The target was an S-protein homolog from Lupinus. Its binding site combined a largely hydrophobic helical stretch, rich in leucine and methionine, with neighbouring strands and loops bearing both nonpolar and basic side chains.

Target sequence: MAALLVSKNVSPLMSLTIFVTLQMMVGVVSGRLLDKTKIHVMNNISEPLLVHGWFRNDHEVHRLLPGESHRYKFFKTPFLKMIWACTFEWKGAFHRYNIYDSRRDSCYEYNCYWQITKDGPCQIVHNYTEPLCFSWNY

The starting design was a helical minibinder of 67 residues: MRALTPDERADARELFQALMYDFDELAERAFGPSGGLSPAEKQALGDALWPEFVRRLEAALGRREAQ

Here is the predicted structure of the unmutated complex.
């Protein structure tokens, strides 16, 4: 392990944080050019859809009318598995699904597109002629 | 070395904060609940690291554009 530069008032944890933060810039910056990942969620149900999402310390609630969309934007970081967890609610239904999972999703040109249907979420994938659909029963 | 535009600086600040949050989570996993940083420590560390983060980002953007 590289030697840590520590001031008199800086804990070993703070010194490690300094070192790792500076080193991680290369992997994120050189590969990303400050581009955010964007997750598009479209209500493909004939009813209003309540979407409740969680990411890091962020918590968002959106009500989407039929055909409406919302776009989540964030910087991808290399340290941890990243999950954008959601619940989807409409009349008589309540489902959980992660609309972003850094181990599952590679997002073409930083964009992932989801259409929410009564039977499950469907991802529009670049170069596929049909959506990739999943069931709510997972 | 290329200076950040105001929009790039705002994005850089958001990216920097995301890295700091993820690192705090990693520290807690590695060292237990006491391994995380207090709000004051996070602020002090962020203030100390931010100028170097900007400098490194500006250098990286400059190298890419010089190709």
């Amino acid at each position: 392990m590289a030697a840590l530069l520590v001031s008199k008032n800086v804990s070993p944890l703070m010194s490690l944080t300094i070192f790792v933060t500076l080193q991680m810039m290369v992997g994120v910056v050189s590969g990303r050019l400050l581009d955010k990942t964007k997750i598009h969620v479209m209500n493909n149900i004939s009813e209003p859809l309540l979407v409740h999402g969680w990411f890091r310390n962020d918590h968002e609630v959106h009500r989407l009318l039929p055909g409406e969309s919302h776009r989540y934007k964030f910087f991808k970081t290399p340290f941890l598995k990243m999950i954008w967890a959601c619940t989807f609610e409409w009349k008589g239904a309540f489902h959980r699904y992660n609309i972003y999972d850094s181990r599952r999703d590679s997002c073409y040109e930083y964009n992932c597109y989801w259409q929410i249907t009564k039977d499950g979420p469907c991802q529009i994938v670049h170069n596929y002629t049909e959506p990739l659909c999943f069931s709510w029963n997972y | 070395m290329r200076a950040l535009t105001p929009d790039e600086r705002a994005d850089a600040r958001e990216l920097f904060q995301a890295l700091m949050y993820d690192f705090d989570e990693l520290a807690e996993r590695a060292f237990g609940p006491s391994g995380g940083l207090s709000p004051a420590e996070k602020q002090a560390l962020g203030d100390a690291l931010w100028p170097e983060f900007v400098r490194r980002l500006e250098a990286a953007l400059g190298r890419r554009e010089a190709q």

All structures and binding effects described here were computed, not measured.

## Step 1: A18N and F53N

With A18N and F53N, predicted affinity fell. Binder A18 had grazed target R56 and T77, while F53 had packed on target M25. The variant could not be placed reliably. A polar amide may suit M25 poorly, but either mutation could have been responsible.

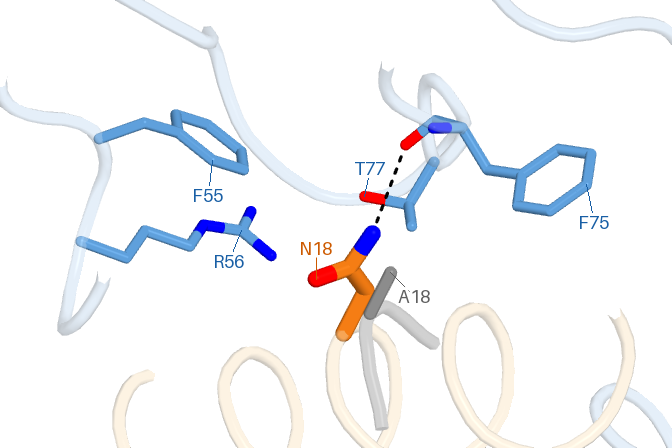
A18N near target R56, F75 and T77, with the old side chain gray, the new one orange and target residues blue. Dashes in these pictures mark polar contacts in a single prediction; the description keeps to bonds found in a majority of the models.

## Step 2: E14Y and F23V

Combining E14Y with F23V gave what was expected to be a weaker binder. Tyrosine kept the binder's packing on target F75 but lacked the charge for glutamate's salt bridge to target K36. The smaller V23 touched target T21 instead of T17. The lost charge pair was a plausible, unproven cause.

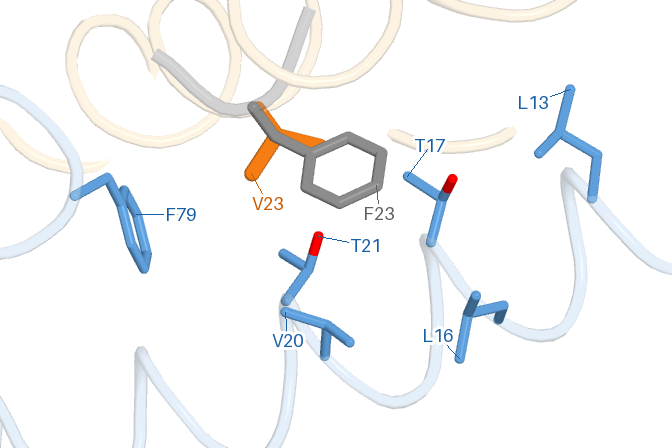
F23V near target T17, V20 and T21.

## Step 3: E14L and F53Y

Predicted affinity fell sharply with E14L and F53Y, and no dependable pose emerged. Leucine could not reproduce the salt bridge to target K36, and tyrosine added a hydroxyl to a ring that had rested on target M25. Their effects could not be separated.

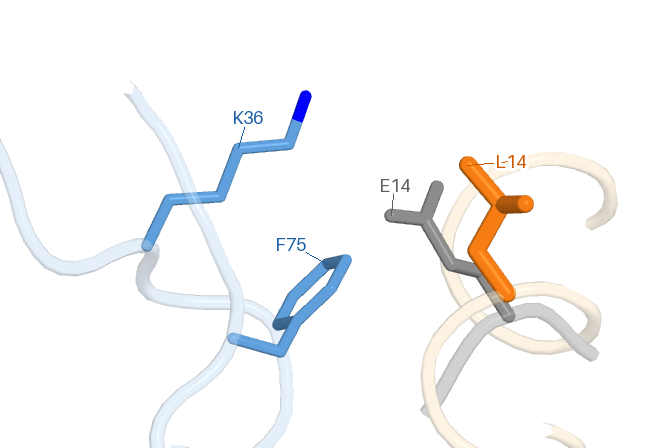
E14L beside target K36 and F75.

## Step 4: D11Q and F53H

D11Q and F53H left predicted affinity about the same. Glutamine replaced the salt bridge to target K36 with a hydrogen bond and still packed on target F75. Histidine left target M25 and only brushed Q23 and V26. The binder shifted: its R56 reached target M24, while its L45 and L49 lost target I18 and L22, respectively. The parent sequence remained the starting design.

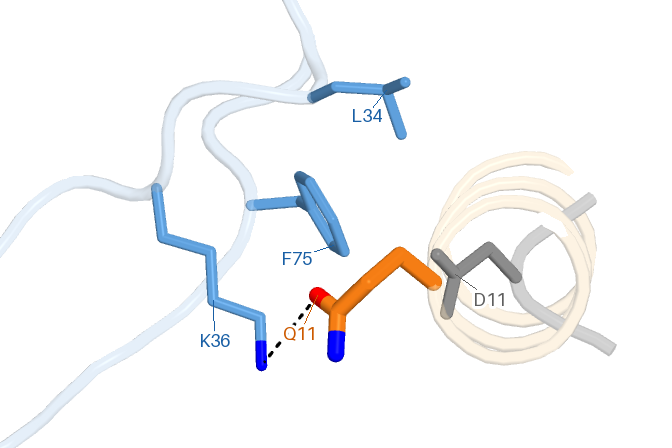
D11Q beside target L34, K36 and F75.

## Step 5: F23V and A27Q

The variant carrying F23V and A27Q was expected to be a stronger binder. V23 packed on target T21 and M24, while Q27 formed a hydrogen bond to target T17, the former partner of F23. Alanine had made no lasting contact. Binder L37 also reached T17, and binder L26 exchanged target F79 for M24.

Removing the bulky ring may have made room for glutamine to meet the threonine, although neither mutation was tested alone. Both entered the parent sequence.

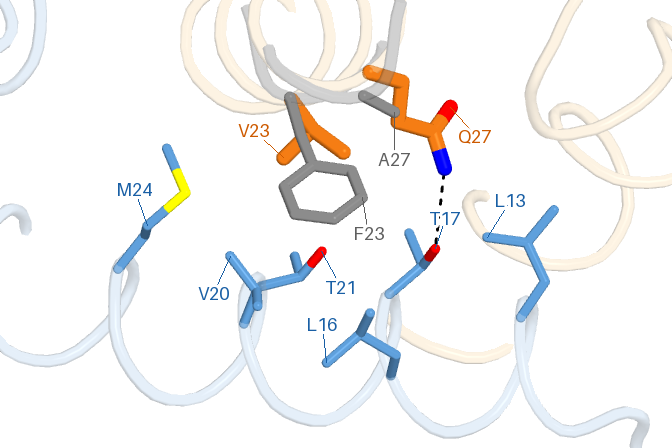
F23V and A27Q near target T17, T21 and M24.

## Step 6: G36F and E41N

G36F with E41N lowered predicted affinity. The binder's loop glycine had skimmed target L13, but phenylalanine found no steady partner. N41 packed on target M14, as glutamate had. Despite gains elsewhere, including binder L19 on target F79, binder L37 lost target L13 and T17. The loop may have needed glycine's flexibility to position L37.

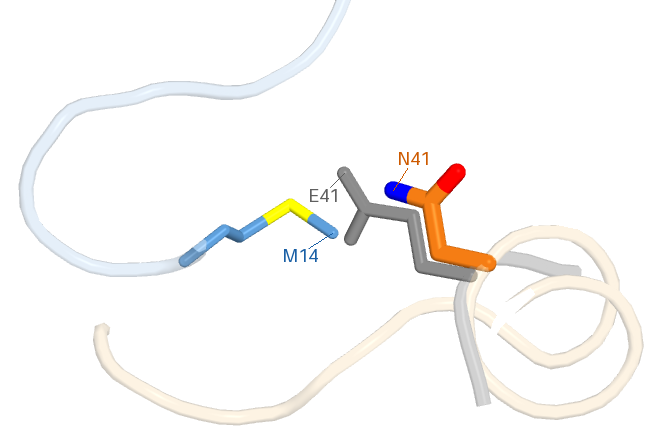
E41N beside target M14.

## Step 7: A12L and L15M

A much weaker binder was predicted from A12L and L15M. Binder A12 had lain at the edge of target L34, and L15 had packed on target V28 and F75. The variant had no trustworthy pose. Both replacements were hydrophobic, so crowding or a poorer shape match was a possible explanation.

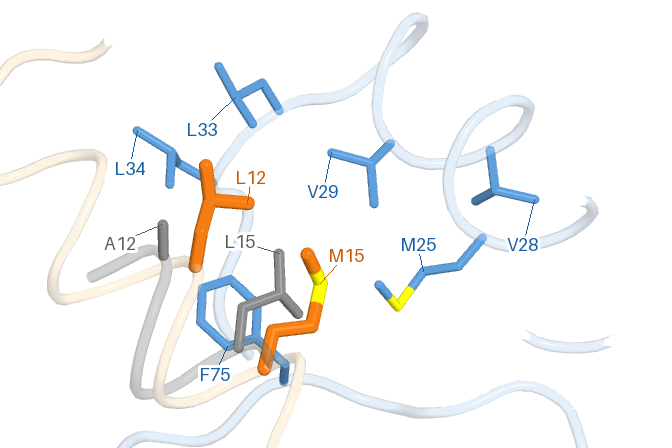
L15M and A12L near target V28, L34 and F75.

## Step 8: W50F

Predicted affinity rose with W50F. Neither aromatic residue touched the target consistently, and binder L49 lost its packing on target L22, so the contacts did not explain the gain. The smaller ring may have fitted better within the binder. F50 was carried forward.

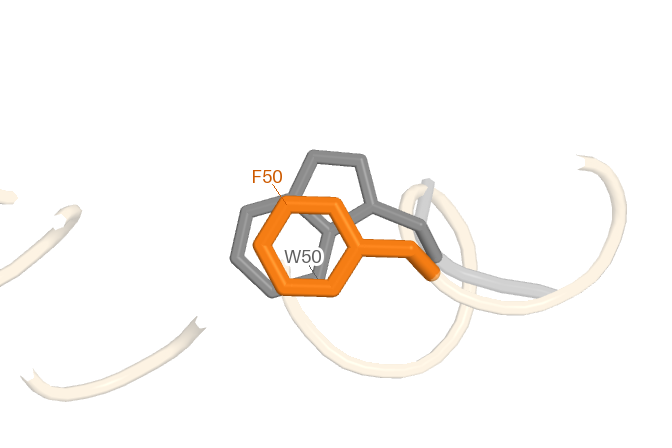
W50F, with no target residue close enough to draw.

## Step 9: D11E

D11E was expected to make a stronger binder. Like aspartate, glutamate formed a salt bridge to target K36 and packed on target F75. Its extra methylene group may have let the same partners meet with less strain. E11 joined the parent sequence.

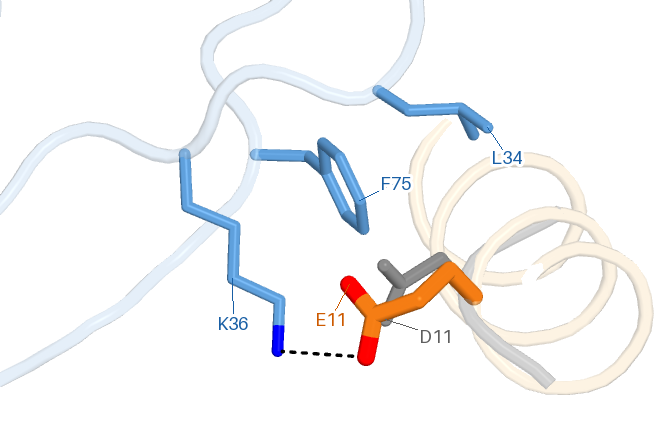
D11E beside target K36 and F75.

## Step 10: S34D

With S34D, predicted affinity fell steeply. This binder loop position had no persistent target contact before or after. Binder R64 gained a hydrogen bond to the backbone of target G31, and binder D22 lost target F79, but these distant changes offered no clear explanation.

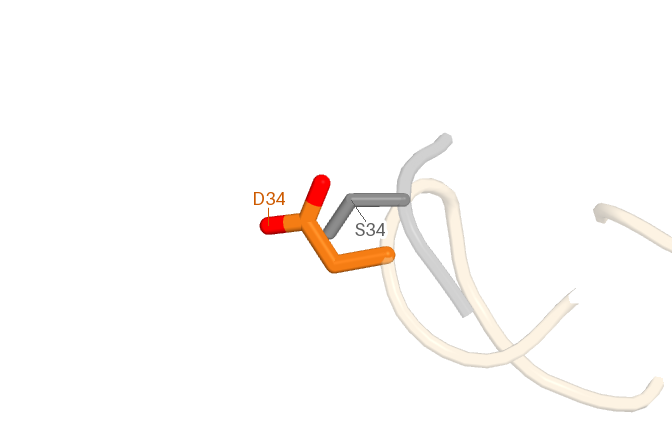
S34D, with no target residue close enough to draw.

## Step 11: A3P and S34D

When A3P accompanied S34D, predicted affinity rose. Neither loop position engaged the target steadily in either form. Comparison with step 10 pointed to a benefit from proline when D34 was present, perhaps through a stiffer approach to the binder's first helix. The contacts gave no reason, and A3P was not tested alone. Both mutations were retained.

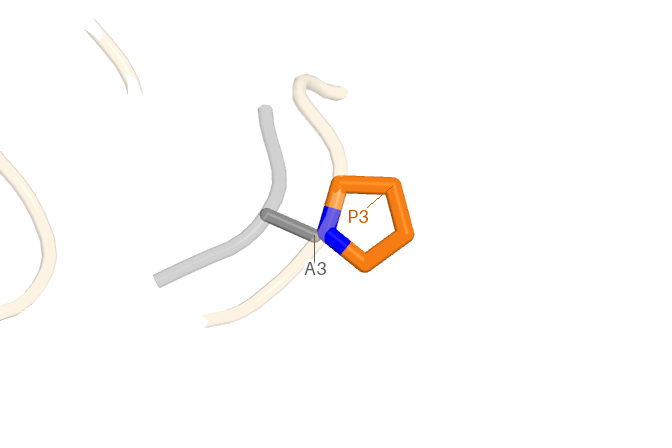
A3P, with no target residue close enough to draw.

## Step 12: F31E

F31E produced what was expected to be a far weaker binder. Phenylalanine had packed on target L13, whereas the glutamate variant could not be positioned with confidence. A carboxylate favors water over a leucine surface, suggesting that this end of the binder's first helix needed a nonpolar contact.

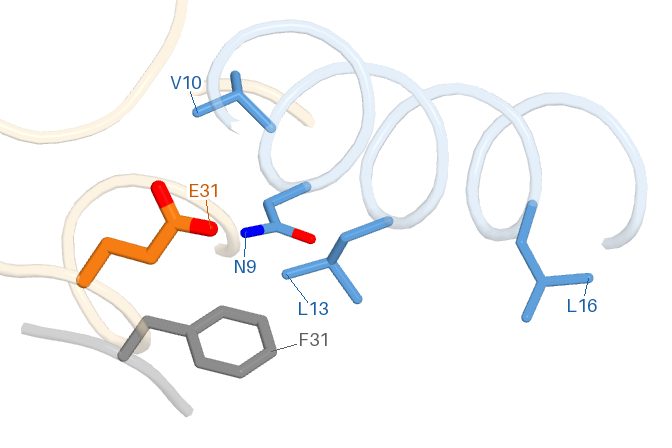
F31E near target V10, L13 and L16.

## Step 13: Y21E

Predicted affinity dropped greatly with Y21E. Tyrosine had packed on target R56 and N57. Glutamate still packed on the arginine and formed a salt bridge to it, as did binder D22, but the N57 contact disappeared and binder L49 lost target I18. The broad ring apparently offered more than the added charge pairs.

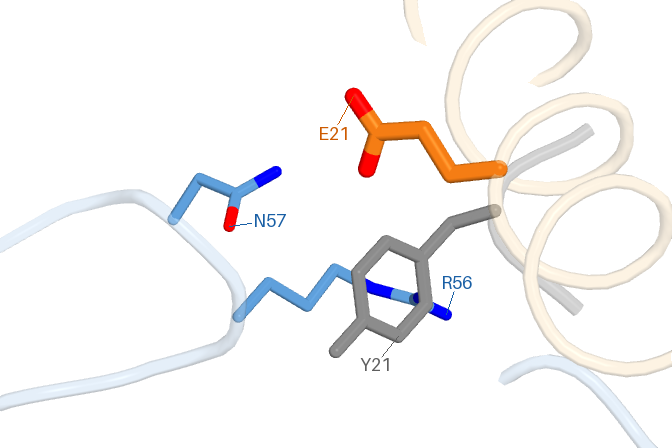
Y21E beside target R56 and N57.

## Step 14: L61I

L61I caused a large fall in predicted affinity. Leucine had packed on target L33, which isoleucine hardly reached. Binder D22 gained a salt bridge to target R56, but binder L19, Y21 and L45 lost target M25, N57 and M14, respectively. Branching nearer the backbone may have shortened the side chain's reach and unsettled the wider fit.

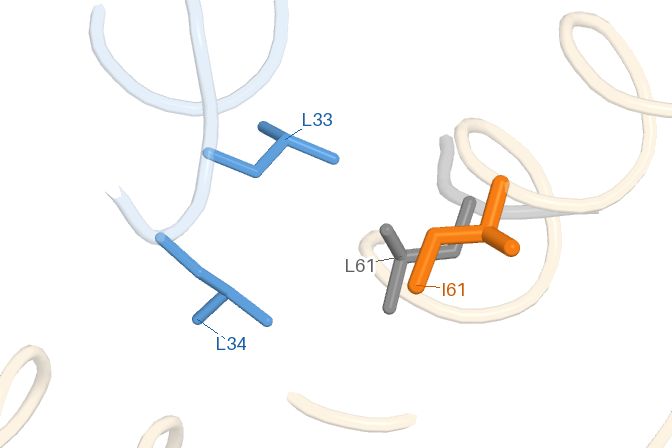
L61I beside target L33 and L34.

## Step 15: A18E

The A18E variant was expected to be a much weaker binder. Alanine had lightly touched target R56, F75 and T77. Glutamate formed a salt bridge to that arginine, as did binder D22, and the binder's own R56 reached target V29. However, binder Y21 lost target N57 and D22 lost target F79. The larger side chain may have displaced its neighbours.

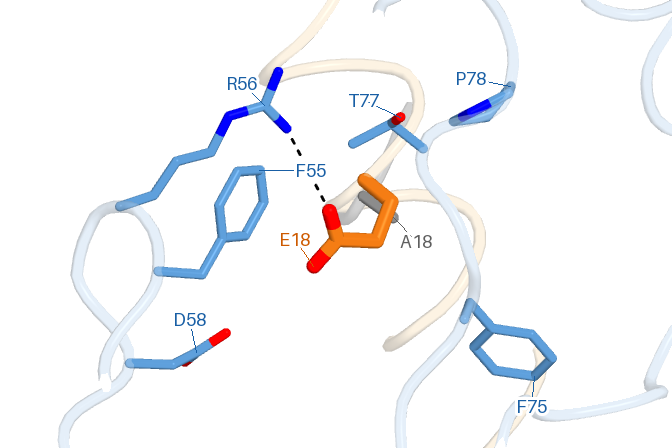
A18E near target R56, F75 and T77.

## Step 16: D22L and L26D

Together, D22L and L26D sent predicted affinity far down, and the pose became uncertain. Binder D22 had hydrogen-bonded to target T77 and packed on F79 and L80, while binder L26 had packed on target M24 and L80. The exchange removed a hydrogen-bonding group and put charge at a hydrophobic position, either of which could have been costly.

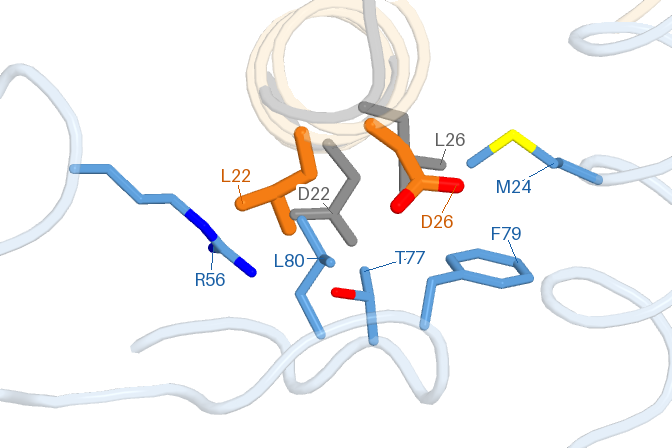
D22L and L26D, laid onto the parent's pose, near target M24, T77, F79 and L80.

## What the target wants

The best design came from step 11 and carried A3P, D11E, F23V, A27Q, S34D and W50F. It had a confidently modelled interface and was expected to be a far stronger binder than the starting design.

Final sequence: MRPLTPDERAEARELFQALMYDVDELQERAFGPDGGLSPAEKQALGDALFPEFVRRLEAALGRREAQ

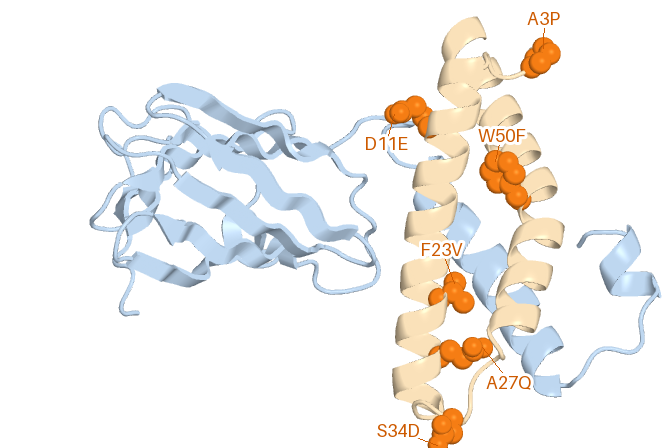
The final complex, with the target pale blue, the binder pale orange and side chains that differ from the start as orange spheres.

The predictions favored broad hydrophobic coverage of the target's helical stretch, supplied by binder L15, L19, V23, L26, F31, L37, L45, L49, F53, L57 and L61. Single mutations most directly supported phenylalanine over glutamate against target L13, leucine over isoleucine against target L33, and tyrosine over glutamate against target R56 and N57.

The favored polar contacts were specific: binder E11 and E14 with target K36, D22 with target T77, and Q27, accompanied by V23, with target T17. The predictions argued against glutamate at binder positions 18 and 21, where salt bridges to target R56 came at the expense of packing, and against D34 without P3.